Designing a minibinder against an archaeal nicotinamidase

The target is a nicotinamidase from Archaea: MQIEYEKNIKINEKDALIIVDMQNDFIPGGSLAVEEGDLIVEDINKIASKFKENNGTIIFTQDWHPQNHLSFASNHQGKNPGYEYMSKDGAIGPVLWPDHCVQGTKGAEFHKKVKTKLADKIIQKGMNPKVDSYSGFQDNDKKSKTGLKKYLDSKKIKRIFVCGLALDYCCYYTAMDGFDFGYEVFFLVNLTRGVDLPVGNVENALNNLKNTGIKFAKIESFIQ

The starting minibinder is: MKKIEKLYVPLLVIDDDGKESIIDLEIENVDDPDNFKVKSKVKLIDKKSKIDKEIEEIFLVPSPKYVHLFVKDKDGKWVSQKMKKKKL

This is the structural model for those sequences.
Amino acid sequence: MQIEYEKNIKINEKDALIIVDMQNDFIPGGSLAVEEGDLIVEDINKIASKFKENNGTIIFTQDWHPQNHLSFASNHQGKNPGYEYMSKDGAIGPVLWPDHCVQGTKGAEFHKKVKTKLADKIIQKGMNPKVDSYSGFQDNDKKSKTGLKKYLDSKKIKRIFVCGLALDYCCYYTAMDGFDFGYEVFFLVNLTRGVDLPVGNVENALNNLKNTGIKFAKIESFIQ
Amino acid sequence: MKKIEKLYVPLLVIDDDGKESIIDLEIENVDDPDNFKVKSKVKLIDKKSKIDKEIEEIFLVPSPKYVHLFVKDKDGKWVSQKMKKKKL
């Protein structure tokens, strides 16, 4: 896929950077490791510093699962992580995972080199064991909200910039929800890494973002 | 017949203290998640420590170019890794 990046972006107080799930379980050595997930940390810190310096808002999301979360294959007799699954009510799926980002564990902590002290807000998600929560805005069934939208609106945010892990899951769902809620959305694709499970999921996610009208940006897109 | 039948995986494991270890896996029949075979050889990065990481279960999700590997140890702790299928 050929990506056309936006140019000449000037950060202002109506802009929010959403840094998605930069947690130990999603990087190499973790329970649900995203290939090269640790390689984006330095650049995420750089763009976060630019947002801070230019009165932008910085938000981190955090997967924060109870041990009994039904997205975990271990909570289903005879089910394997990484394979397709859809609960009868559609609240869990489309894939079961290994146990990850379990509340209070090292795996749920942010990567030690990510500058979380720059955060204006940390949004936790995935606490309801019966529903998946990929988006930073809401559970996958769209019934429970995280408070992210309320916070963005209280800050009069108009533009959101999405980076982090994983490209084709939490980043993707957060960007799509942000667009549906009326924000101008920029996907910082080079500051994401994907799972690609099932195979082709990354390409599909990128195509859907483009076809929706979500904009793409990179660090060089910013003039500050 | 250009099937990849064997995969060598140096599995990185990082414990809660940040201590690194490598478990070398040799996986046969990598494209058959129901009939694959695993041989494992434990390597210590910390030469003074016993490895306490016994593997309980291994799960494969193969594709044409990659295998996603999910490994559960005897303590119930998971590690995963996406591996490019290479000629072995």

All structures and outcomes here are computed rather than measured, with each mutation judged by how a model rates the predicted interface.

What happens if the binder takes F70M/S80N/K82L? In the starting design, our first parent, F70 rests against the target's P81, G82, P98 and L197, S80 hydrogen-bonds to the target backbone at G30, S31 and A33, and K82 forms a salt bridge with the target's E35. This candidate is far less likely to bind, by the model, which finds no reliable placement for it. An aromatic ring, a small hydroxyl side chain and a charge go at once, so we cannot single out a cause.

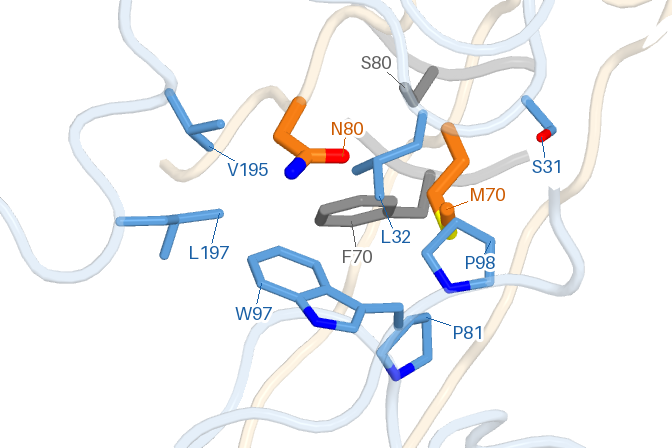
F70M and S80N are laid onto the parent's pose near target S31, P81, P98 and L197, with old side chains gray, new ones orange and target residues blue. Here and below, any dashes link polar atoms that lie close in one sampled model; some don't hold up in repeat predictions, and the text doesn't count them.

How about V61P/W78Q? The binder's V61 touches target G82, Y83 and L197, while its W78 lies against target S31, P81, P98 and D99. The pair is expected to reduce affinity sharply. Q78 hydrogen-bonds to D99 but gives up the tryptophan's other partners, and P61 loses L197. The binder gains contacts with target Y83 and V199, while its H68 loses a hydrogen bond to the backbone of target V195. These gains probably cannot replace a broad ring, and proline may also distort its strand.

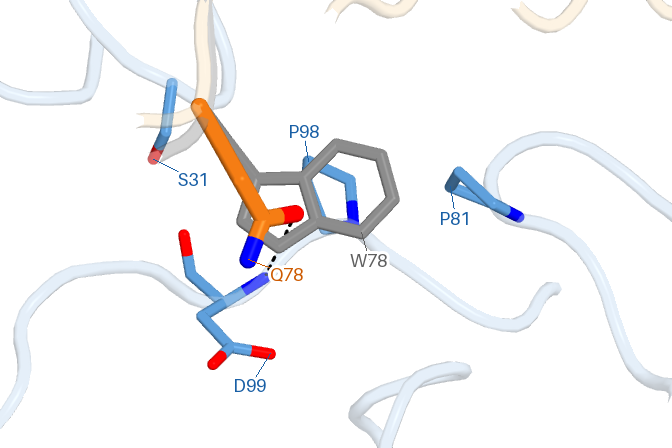
W78Q is shown with target S31, P81, P98 and D99.

What would you expect of L12I/H68L/S80G? Binder L12 only grazes target G29, binder H68 bonds to target V195 and leans on L197, and S80 holds the target's G30 loop. Binding is predicted to be much weaker, and no dependable complex emerges. Neither leucine nor glycine can make a side-chain hydrogen bond, which may be the trouble.

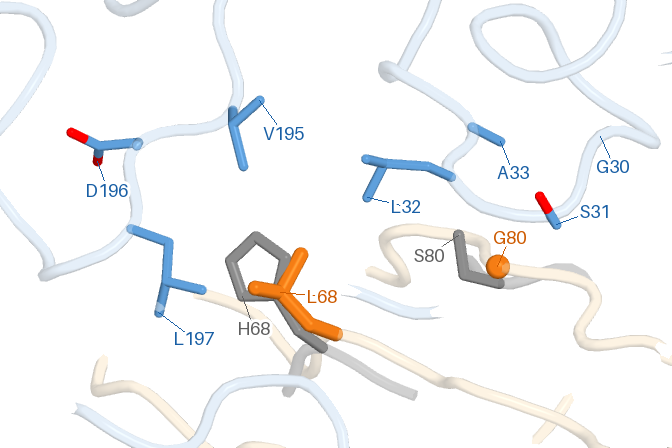
S80G and H68L appear with target G30 to A33 and V195 to L197.

Where does V79T/S80A lead? The binder's V79 sits against target G29, just ahead of S80 and its bonds to the same loop. This candidate is far inferior by the score, and its position on the target is uncertain. Threonine adds polarity to a nonpolar contact and alanine removes a hydrogen-bonding hydroxyl; either could contribute.

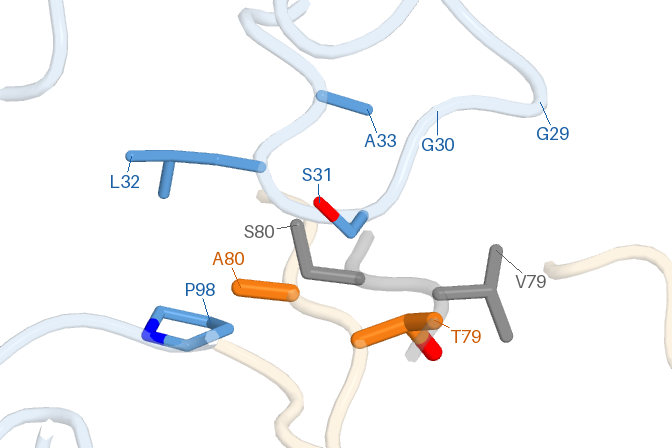
S80A and V79T are drawn beside target G29 to A33 and P98.

And D16N/K82G, where the binder's loop residue D16 just brushes target K106 and its K82 pairs with target E35? These mutations are predicted to destabilize the complex greatly, leaving no trustworthy contacts to inspect. Glycine cannot form the salt bridge, but it also favors strands poorly and might loosen the one carrying W78 and S80.

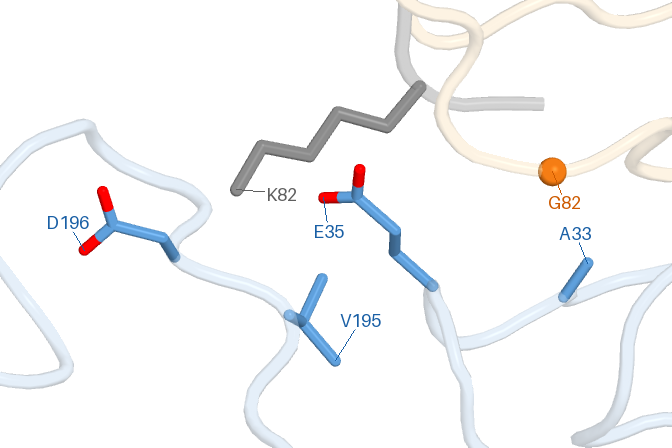
K82G is laid onto the parent's pose near target A33, E35, V195 and D196.

How does F59V/H68L/K82F fare? Binder F59 covers target N80 and P81, while H68 and K82 reach the target's V195, L197 and E35. The model makes binding much less likely and cannot settle on an arrangement. Shrinking one contact while replacing polar interactions with greasy side chains is a plausible cause, though the shares cannot be separated.

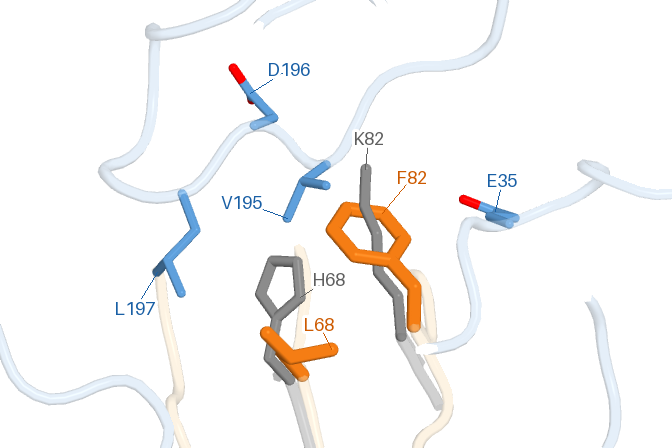
K82F and H68L are shown with target E35, V195, D196 and L197.

What of L12H/K82M, which changes the binder's glancing contact with target G29 and its salt bridge to target E35? Predicted affinity is essentially unchanged, and the parent stays. H12 still skims G29, and M82 lies against E35. The salt bridge therefore seems dispensable, at least when a long, flexible side chain fills the space, so lost charge alone is unlikely to explain the earlier candidates mutated at K82.

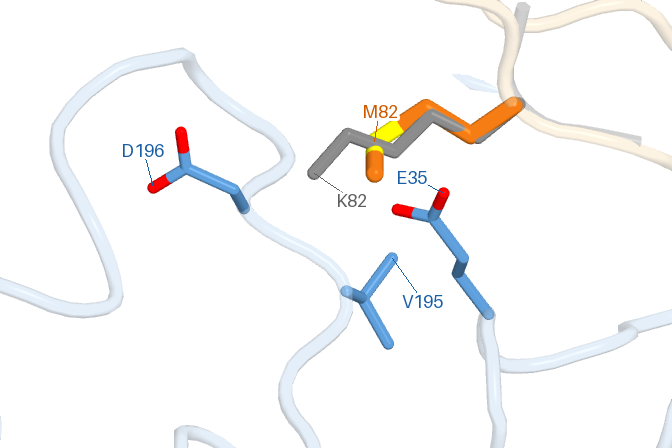
K82M appears beside target E35, V195 and D196.

Which way does F59Y/V61L move things? In the parent, F59 meets target N80 and P81, and V61 meets target G82, Y83 and L197. The candidate is predicted to bind more weakly. Both new residues keep those partners, and binder D16 gains a backbone hydrogen bond to target K106. However, binder L60 and H68 lose their hydrogen bonds to target Y83 and V195, and binder F70 comes away from L197. The extra bulk may nudge neighboring residues out of place.

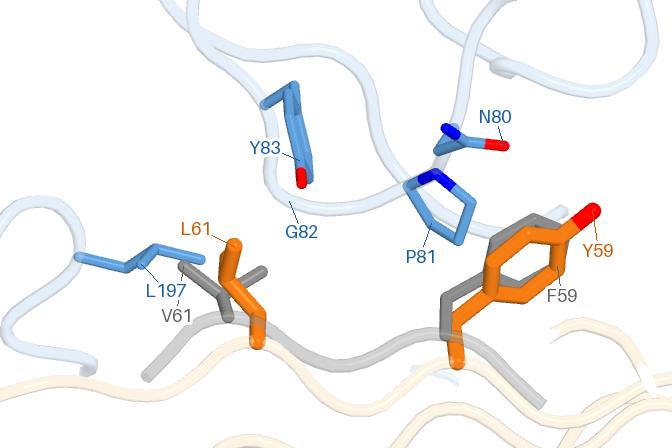
V61L and F59Y are drawn with target N80 to Y83 and L197.

What follows from I4K/I14V/S80A? Binder I4 is a loop residue with no lasting target contact, I14 touches target G29, and S80 bonds to target G30, S31 and A33. A large loss of affinity is expected. K4 remains unengaged and V14 keeps G29. A80 retains the backbone bond to G30 and touches target L32, but the bonds to S31 and A33 vanish, as does binder H68's bond to target V195. The serine hydroxyl is the leading suspect, although it is not tested alone.

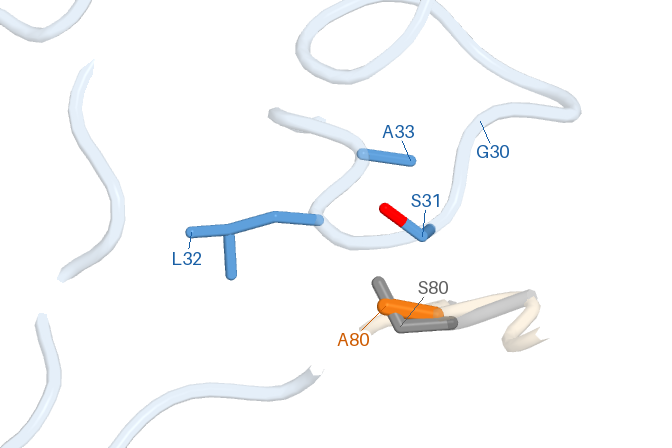
S80A is shown against target G30, S31, L32 and A33.

What do you make of I23V/I45P? Binder I23 lies in the second strand and I45 in a loop, neither in steady contact with the target. This candidate is predicted to bind more tightly and becomes the parent. The new residues do not engage the target either, so contacts do not explain the gain. Proline might stiffen the loop, but that is conjecture.

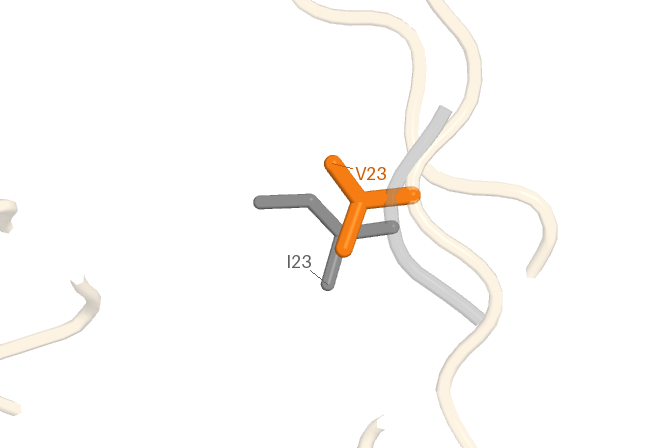
I23V is shown, with no target residue near enough to draw.

On this parent, what does S21A/V42I/K53Y do? These binder positions sit in the second strand, the third strand and a loop, and none keeps hold of the target. Together the mutations are expected to enhance affinity, and all three are carried forward in the new parent. Again no persistent contact appears at these sites. A better-supported binder fold is one possible reason, and no single mutation can claim the credit.

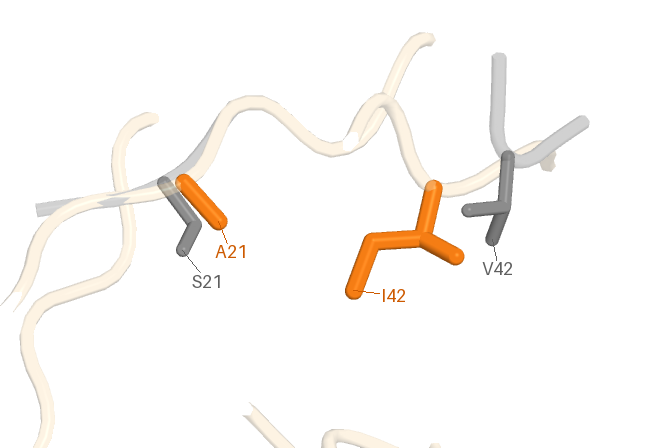
S21A and V42I are shown, with no target residue within drawing range.

How will I14T/W78Q/S80A compare? The parent's I14 contacts target G29, its W78 spans target S31, P81, P98 and D99, and its S80 bonds to the target's G30 loop. By the score, the candidate is greatly inferior. T14 hardly reaches G29, and Q78 keeps S31 and D99 but loses the prolines. A80 makes backbone bonds to target G30 and S31 and touches L32, yet no longer bonds to A33. Lost nonpolar packing and the missing hydroxyl may both count.

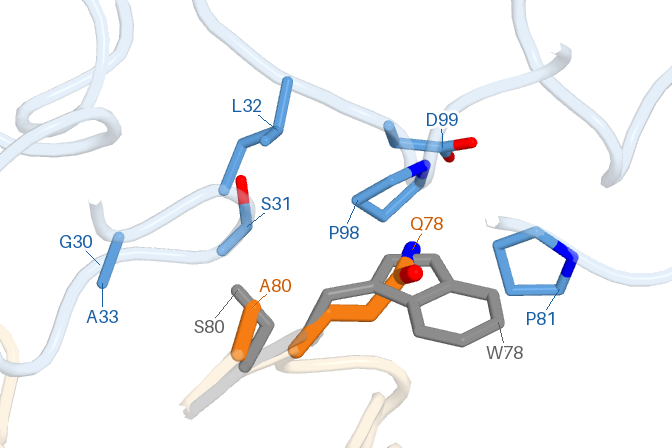
W78Q and S80A appear with target G30 to A33, P81, P98 and D99.

Suppose we try W78L/S80N: what becomes of the binder when its ring against target P81 and P98 and its serine on the target's G30 loop change this way? The complex is predicted to be strongly destabilized, with no convincing docked structure. Leucine is hydrophobic but lacks tryptophan's flat face, and asparagine can hydrogen-bond but is larger than serine, so shape may matter as much as polarity.

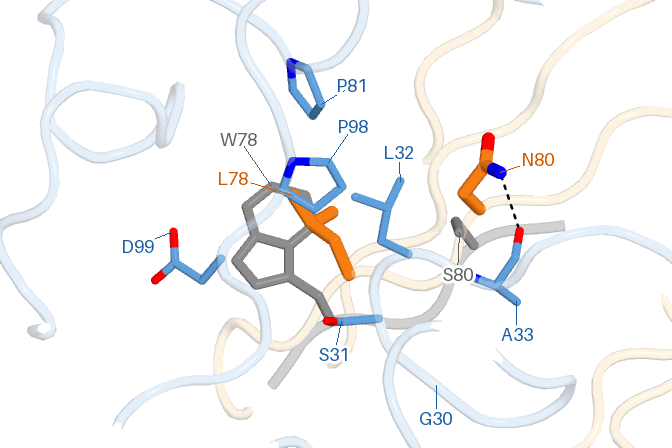
W78L and S80N are drawn near target G30 to A33, P81, P98 and D99.

What about Y66T/S80W? Binder Y66, in the fifth strand, has no regular partner on the target, whereas S80 bonds to target G30, S31 and A33. Much weaker binding is predicted, and the model cannot place the binder with confidence. Tryptophan probably crowds a spot where the two backbones meet, though Y66T could also contribute.

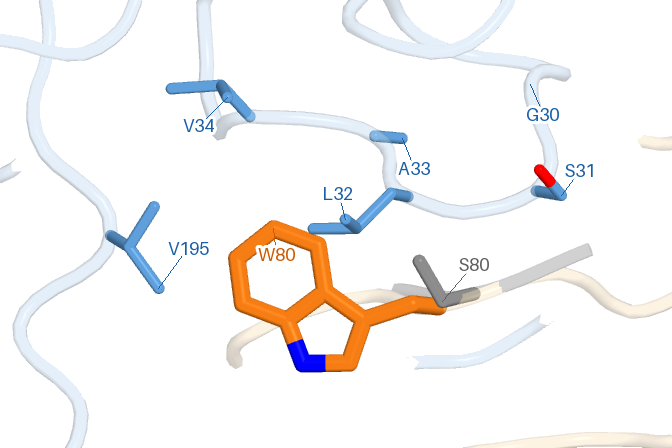
S80W is shown with target G30 to V34 and V195.

How does V61P/H68Y turn out, given that binder V61 touches target G82, Y83 and L197, and binder H68 bonds to target V195 while resting on L197? It is expected to reduce affinity, so the parent stays. Y68 keeps L197 and bonds to the backbone of target D196 instead, while P61 loses L197. Binder P62, K65 and K82 pick up target Y83, V199 and V195, respectively, but binder L60, S63 and F70 let go of Y83, V199 and L197. The proline and the longer ring seem to rearrange this patch into a poorer fit.

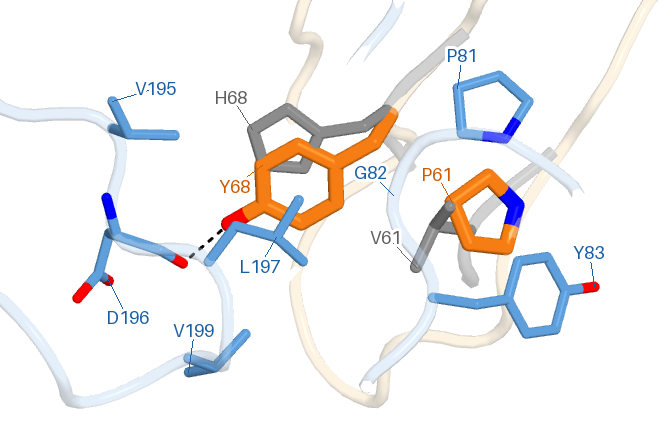
V61P and H68Y appear with target P81 to Y83, V195 to L197 and V199.

The best design overall carries S21A/I23V/V42I/I45P/K53Y and is predicted to bind far more tightly than the start, with a confidently modelled interface: MKKIEKLYVPLLVIDDDGKEAIVDLEIENVDDPDNFKVKSKIKLPDKKSKIDYEIEEIFLVPSPKYVHLFVKDKDGKWVSQKMKKKKL

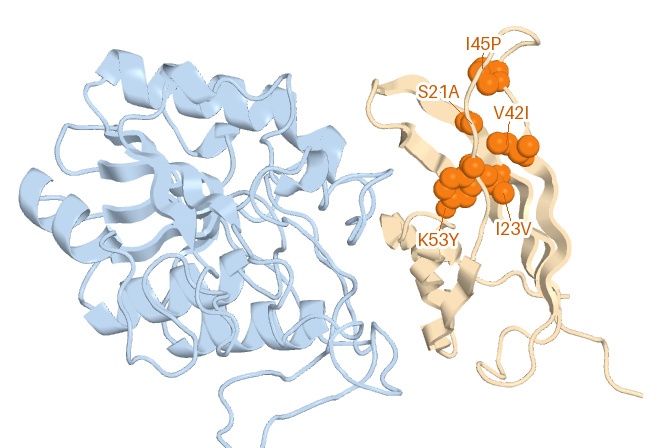
The whole final complex shows the target in pale blue and the binder in pale orange, with side chains that differ from the start as orange spheres.

What, then, does this target want? The predictions favor binder strands laid against its loops, with small, polar S80 hydrogen-bonding to the target backbone at G30, S31 and A33. They favor aromatic F59, F70 and W78 over the target surface around P81 and P98, compact V61 beside target Y83 and L197, and H68 bonding to target V195. The binder's L60 backbone holds target Y83, and its nonpolar L12, I14 and V79 cover target G29. Binder positions 12 and 82 allow some latitude, with lysine or methionine able to face target E35.

Since the mutations always come in groups, these preferences are inferences. The predictions disfavor candidates that replace S80, W78 or H68, or put proline or leucine at binder position 61. They favor keeping that binding face intact and seeking gains at positions away from the target.